# Reading a minibinder's interface with phosphoribosyl-AMP cyclohydrolase

The target is an archaeal phosphoribosyl-AMP cyclohydrolase.

Target sequence: MKPENNKLNFEKLKTRTIDGTPNLILIIAQDFKTGEVLMAAFANREAYEKTLSTGKVHYFSTSRKKVWKKGETSGHFQNVVEIYVDCDMDAVLVKVEQEGGACHTGYRSCFYRKLVYDELKITGEKVFEPGEVY

Starting binder, our first template: YRREIRRIRREFRRQRREFRQYQRQAKRLSGDKRARVEEALSSARDLLNEARRYLDNLGSDQELQVSQMNFQVQAIAWLFDVIEEIINE

Co-folded model of the target and the binder:
């Protein structure tokens, strides 16, 4: 079967250069059941294509200069449920079944601090202890 | 959801047949082409096996399961397109 013209390949995405690394898109992971935004990180072609081929979200670390499979160390995988692309074709929303917590700090979401006036207050749910997993 | 699950079963049956056809074609390839096709086939096999587990263990959250299986159908189709491109290089 040949692809239709409207299939989403990496070439159709508008990429950006971040910290000197070209060809990156933004991935936003959202809890499929609750709607909670879990994290945002970059992906290159390899990370995007591995996300599609494995059904588990992969990101690209600009600091480590490598693709990483979310949950490979912790077991807290992000299982793909649905993928959306924003209007500019430069960000991808992935609705996921999040195992455990998305944040290495032990919180369900990486957005666990709320700005209250001029202070950051922890408001997120902690779901594991990092030392027990990492 | 019964209608969607029946459609998904039909799609996976078709994809399993296509998978076997690509397996046979891969045996006629050699070198880099064969390695690349076999890698894509391995990924497709894993997705097909995961889909079988979902269909064998349908639970109460069928919206989630149907959405995941629809993604798997599309991912497998994409992998077959990749295989076709490699074969025709």
């Amino acid at each position: 079967m040949k692809p239709e013209n409207n299939k989403l390949n990496f070439e159709k995405l508008k990429t950006r250069t971040i910290d000197g690394t070209p060809n990156l898109i933004l991935i936003i992971a959202q809890d499929f059941k609750t709607g909670e935004v879990l994290m945002a990180a970059f992906a290159n072609r390899e990370a995007y294509e591995k996300t599609l081929s494995t059904g588990k979200v992969h990101y690209f670390s600009t600091s480590r200069k490598k693709v990483w499979k979310k949950g490979e160390t912790s077991g807290h995988f992000q299982n793909v449920v649905e993928i959306y692309v924003d209007c500019d074709m430069d960000a991808v929303l992935v609705k996921v079944e999040q195992e455990g917590g998305a944040c290495h700090t032990g919180y369900r979401s990486c957005f666990y601090r709320k700005l209250v006036y001029d202070e950051l207050k922890i408001t997120g749910e902690k779901v594991f202890e990092p030392g027990e997993v990492y | 959801y019964r209608r969607e699950i029946r459609r998904i079963r039909r799609e996976f049956r078709r994809q399993r047949r296509e998978f076997r056809q690509y397996q046979r074609q891969a045996k006629r390839l050699s070198g880099d082409k064969r390695a690349r096709v076999e890698e894509a086939l391995s990924s497709a096999r894993d997705l097909l096996n995961e889909a079988r587990r979902y269909l064998d263990n349908l639970g109460s959250d069928q919206e989630l399961q149907v959405s995941q299986m629809n993604f798997q159908v599309q991912a497998i189709a994409w992998l077959f397109d990749v295989i076709e491109e490699i074969i025709n290089e």

All structures and binding effects here are model predictions, and experiments might show something different.

## D81A

Problem: Suppose D81A is present. Is the mutant predicted to be a poorer binder?

Solution: Yes, a poorer one. Asp81, on the binder's third helix, forms a salt bridge with target Lys7. Alanine has no charge to offer, which may be why the mutant cannot be placed reliably on the target. We keep Asp81.

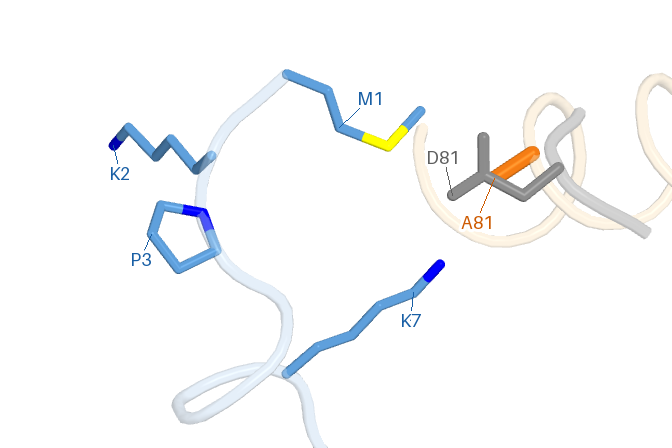
D81A, with the old side chain in gray, the new one in orange, and target Met1, Lys2, Pro3 and Lys7 in blue. Dashes in these pictures mark polar contacts in a single prediction; some don't hold up in repeat predictions, and the text doesn't count them.

## L64M

Problem: Tell me whether the L64M mutant gains or loses predicted affinity.

Solution: Neither; it is about unchanged. Leu64, on the binder's third helix, rests against target Phe32 and Val81. The longer methionine keeps both and also reaches target Lys33 and Glu97. Covering the hydrophobic pair seems to be what counts, and leucine stays.

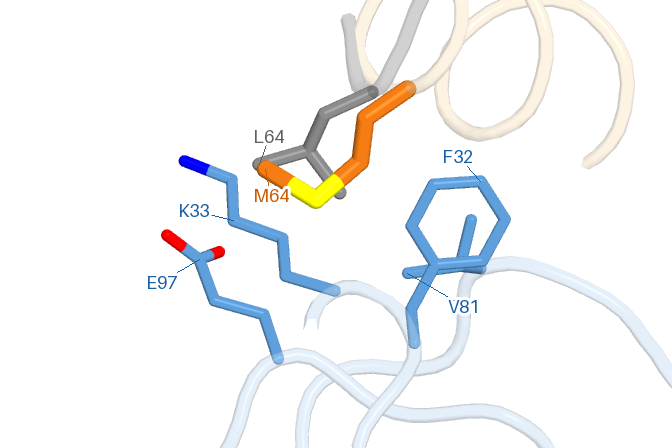
L64M beside target Phe32, Lys33, Val81 and Glu97.

## D81M

Problem: Should we expect D81M to be a downgrade from the template?

Solution: Yes, a downgrade. Methionine cannot reproduce the salt bridge to target Lys7, and the modelled complex becomes uncertain. With both a small and a long nonpolar replacement faring worse, aspartate's charge or polarity probably matters here. We retain it.

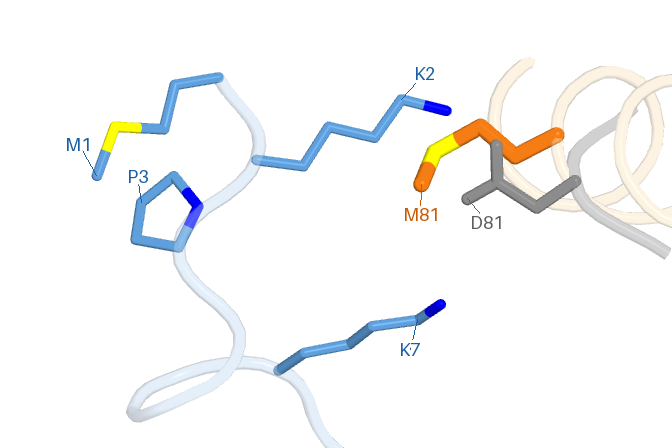
D81M near target Met1, Lys2, Pro3 and Lys7.

## S43A

Problem: Tell me plainly whether S43A helps or harms predicted binding.

Solution: It helps, and this mutant becomes the template. Serine and alanine at this spot on the binder's second helix both only graze target Ser53, so local contacts do not explain the gain. Alanine's preference for helices may contribute.

Elsewhere, binder Trp78 leaves target Ser53, settles against Leu8 and hydrogen-bonds to Asn9. Binder Asp81 loses its bridge to target Lys7, so that pairing is apparently dispensable in this arrangement.

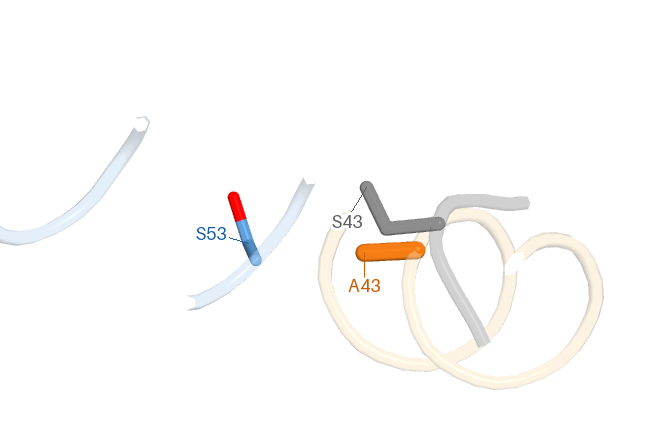
S43A beside target Ser53.

## S67N

Problem: What does S67N do to the computed strength of the complex?

Solution: It weakens it greatly. Ser67, on the binder's third helix, fits against target Phe32 and Glu82 and hydrogen-bonds to the latter. Asparagine is also polar, yet gives no dependable binding arrangement, perhaps because it is too large for the space. Serine stays.

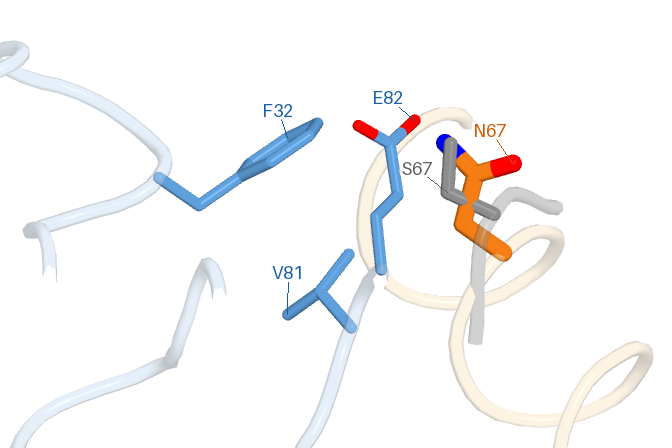
S67N among target Phe32, Val81 and Glu82.

## A75L

Problem: Could you tell me whether A75L improves predicted affinity?

Solution: No, it drops sharply. Ala75, on the binder's third helix, only brushes target Leu52. Leucine might seem a way to enlarge that hydrophobic contact, but the binder's placement becomes unreliable, suggesting there is no room. We keep alanine.

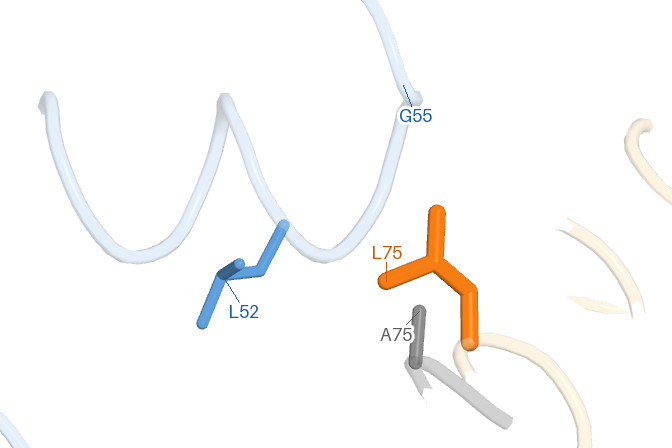
A75L near target Leu52 and Gly55.

## A43Q and E63I

Problem: Suppose A43Q and E63I are both present. Do we expect a poorer binder?

Solution: Yes, a far poorer one. In the template, binder Ala43 grazes target Ser53, while Glu63 on the binder's third helix leans on target Phe32. The mutant has no convincing fit, and we cannot divide the blame between the longer glutamine and the branched, uncharged isoleucine. Neither is kept.

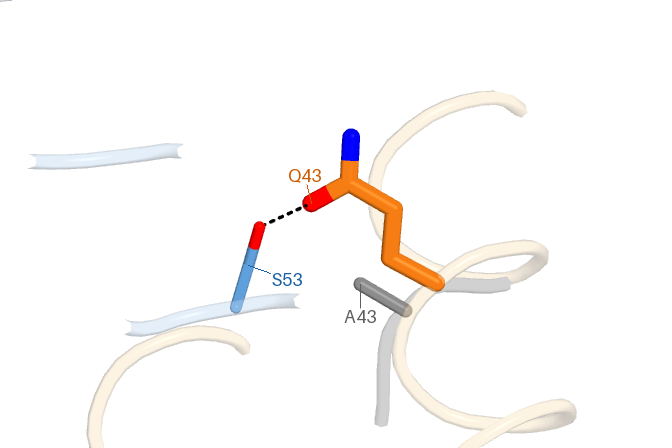
A43Q beside target Ser53.

## D61T

Problem: Does the D61T mutant gain or lose computed affinity?

Solution: It loses a great deal. Asp61, in the binder loop before the third helix, forms a salt bridge with target Lys33. Threonine leaves the docking uncertain, possibly through the lost charge or an altered loop shape. Aspartate stays.

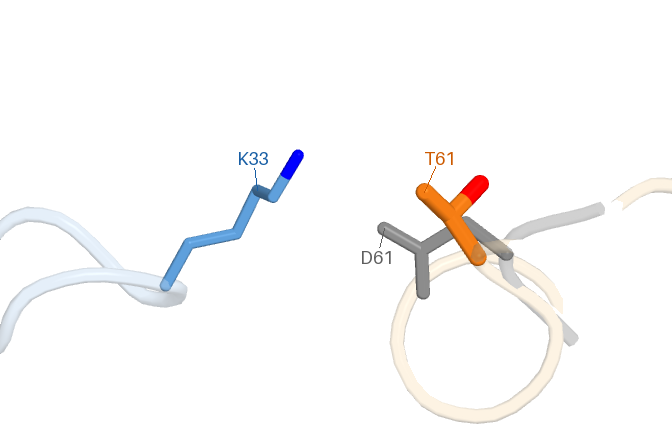
D61T beside target Lys33.

## Q68K

Problem: We would like to know whether Q68K is a predicted downgrade from the template.

Solution: No, an upgrade, and we carry it forward. Gln68, on the binder's third helix, lies against target Val81 and hydrogen-bonds to target Glu97. Lysine preserves the packing and makes a salt bridge with that glutamate, the likely source of the gain.

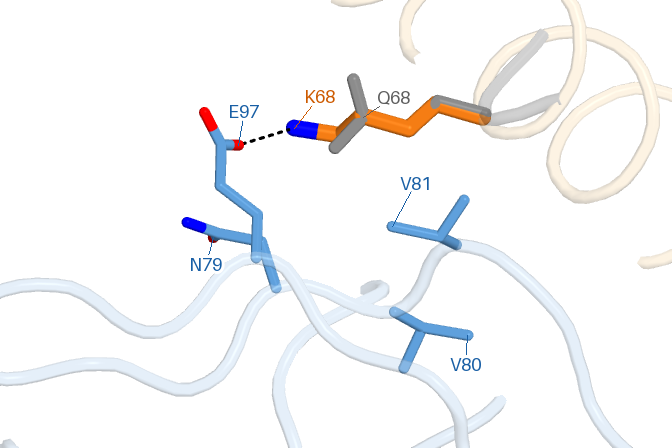
Q68K with target Asn79, Val80, Val81 and Glu97.

## L47R

Problem: Plainly, does L47R help or harm modelled binding?

Solution: It helps, and joins the template. Leu47, on the binder's second helix, sits against target Ser53. Arginine instead hydrogen-bonds to the backbone of target Ser53 and Thr54 and rests on Thr54. These residues end a helix, where free carbonyls plausibly welcome a positive hydrogen-bond donor.

Binder Lys68 also gains packing against target Glu97, while binder Trp78 and Leu79 ease away from target Leu8 and Ser53, respectively.

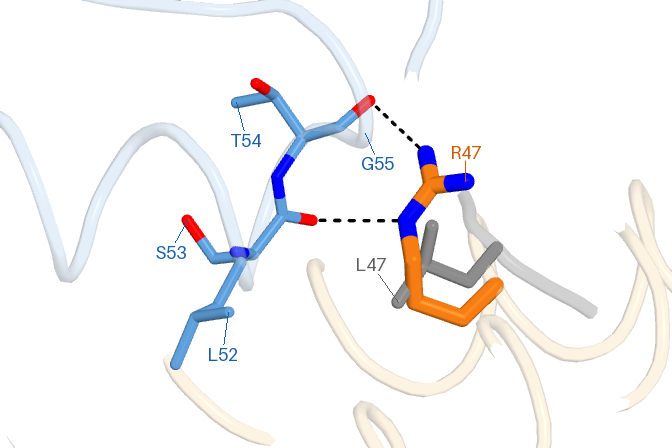
L47R with target Leu52, Ser53, Thr54 and Gly55.

## L79S

Problem: What does L79S do to the predicted strength of the complex?

Solution: It weakens it severely. Leu79, on the binder's third helix, now makes only glancing contact with target Ser53, and serine makes no lasting contact. So small a difference hardly explains the result; leucine may instead support the binder's own fold. We keep it.

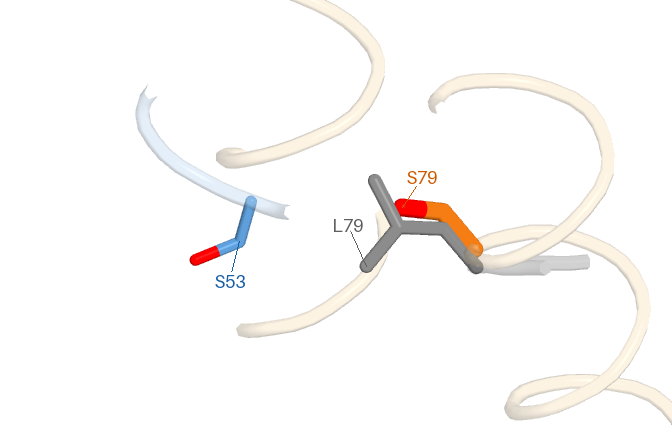
L79S near target Ser53.

## A43F and V82K

Problem: Would you kindly tell me whether A43F with V82K improves computed affinity?

Solution: Yes, it improves, and both enter the template. Binder Ala43 by now rests on target Ser53, and phenylalanine extends that coverage to Thr54. On the binder's third helix, Val82 has no regular target partner, whereas lysine forms a salt bridge with target Glu49. Either change could be responsible. The gain comes although binder Asp61 loses its bridge to target Lys33.

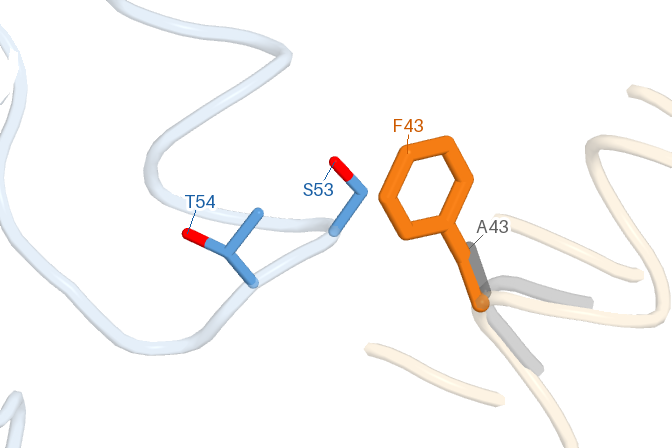
A43F beside target Ser53 and Thr54.

## Y54I and E84W

Problem: Suppose we make Y54I and E84W together. Is the predicted result a poorer binder?

Solution: No, a better one, and both are carried forward. Position 54, on the binder's second helix, has no consistent target contact before or after. Glu84 on its third helix has none either, but tryptophan there lays its broad ring against target Lys2 and Pro3. That added surface may help, though we cannot exclude an internal effect of Ile54.

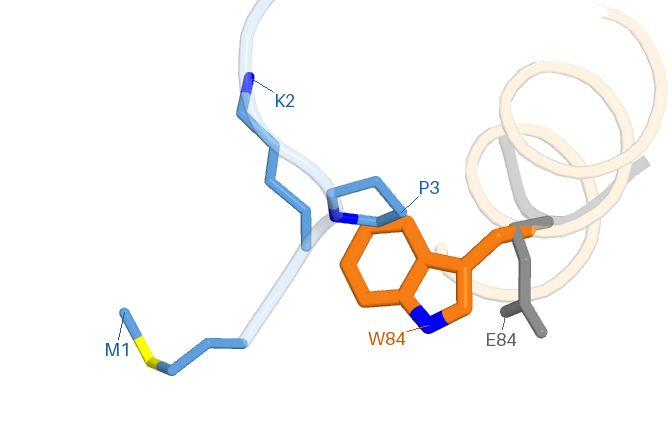
E84W with target Met1, Lys2 and Pro3.

## A77Y

Problem: Tell me whether the A77Y mutant gains or loses modelled affinity.

Solution: Neither; it holds about level. Ala77, on the binder's third helix, has no stable contact with the target, and tyrosine merely skims target Asn6. There seems to be room for a ring but little for it to grip. Alanine stays.

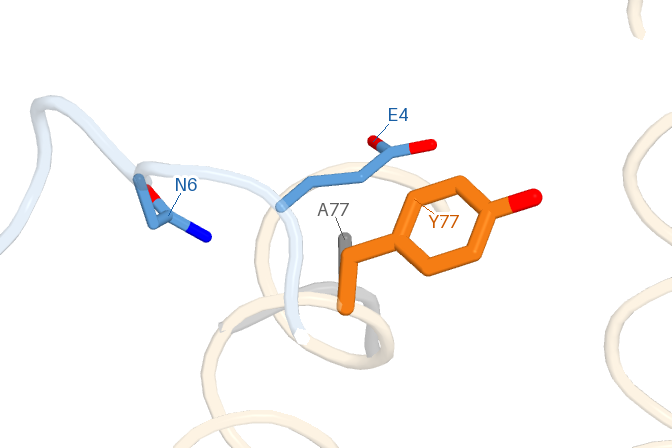
A77Y near target Glu4 and Asn6.

## F43A and F71P

Problem: Should F43A with F71P be considered a predicted downgrade?

Solution: Yes, a large one. Binder Phe43 covers target Ser53 and Thr54, while Phe71, on the binder's third helix, nestles among target Leu52, Gly55, Val80 and Ile83. Without them, no trustworthy complex emerges. Proline is the natural suspect, since it removes an aromatic ring and tends to break helices, but this mutant does not isolate it. The template stands.

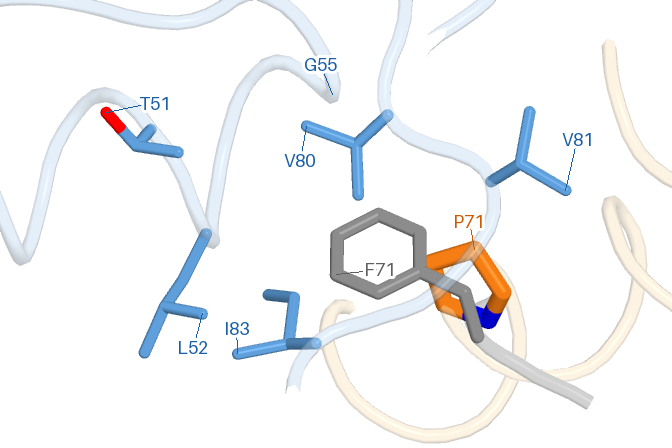
F71P among target Leu52, Gly55, Val80 and Ile83.

## F43Y

Problem: Tell me plainly whether F43Y helps or harms expected binding.

Solution: Neither, really. Tyrosine covers target Ser53 and Thr54 as phenylalanine does, so its hydroxyl seems to add little. Binder Lys82 also comes near the similarly charged target Arg45, with no evident net cost. Phenylalanine stays.

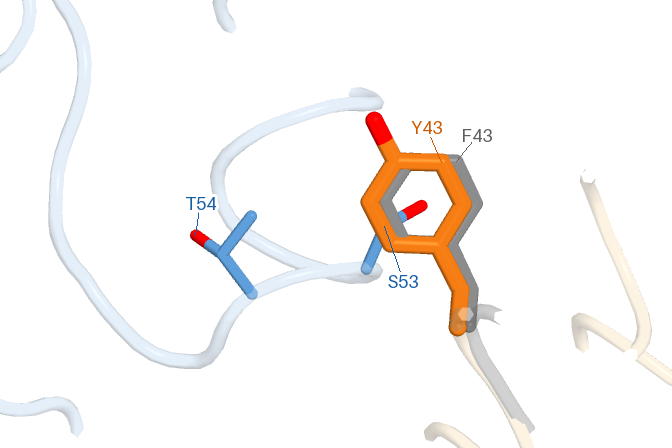
F43Y beside target Ser53 and Thr54.

## What this target wants from a binder

The best design is the template obtained with Y54I and E84W, predicted to bind far better than the start. Altogether it carries S43F, L47R, Y54I, Q68K, V82K and E84W.

Final sequence: YRREIRRIRREFRRQRREFRQYQRQAKRLSGDKRARVEEALSFARDRLNEARRILDNLGSDQELQVSKMNFQVQAIAWLFDKIWEIINE

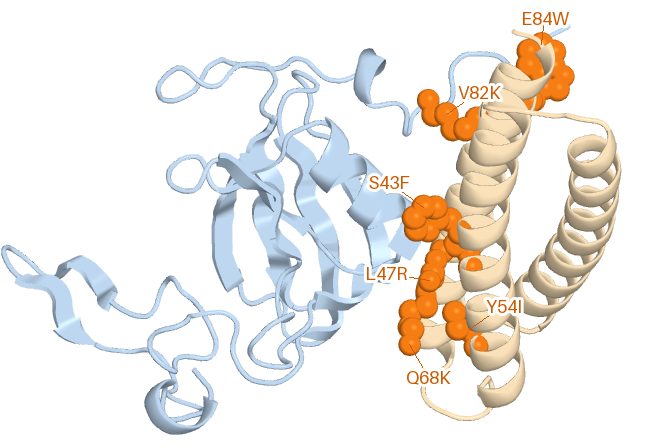
The final complex, with the target in pale blue, the binder in pale orange and side chains that differ from the start as orange spheres.

The predictions favor large hydrophobic side chains along the binder's third helix. Leucine or methionine at 64 covers target Phe32 and Val81, and Phe71 occupies the patch around target Leu52, Val80 and Ile83. Binder Trp78 meets target Leu8, Asn9, Glu49 and Leu52, and binder Trp84 reaches the target's N-terminus.

Around these, they favor matched polar groups on the binder: Asp61 for target Lys33 (bridged again in the final complex), a small Ser67 for target Glu82, and Lys68 for target Glu97. From the binder's second helix, Arg47 and an aromatic ring at 43 suit target Ser53 and Thr54. The case for binder Lys82 is less certain, since its salt bridge is not among the final contacts.

On the binder, the predictions argue against enlarging Ser67 or Ala75, making Asp61 or Asp81 neutral, and trading Leu79 for a small polar residue. Proline at 71 is also best avoided, although that advice rests on a paired change and general helix chemistry.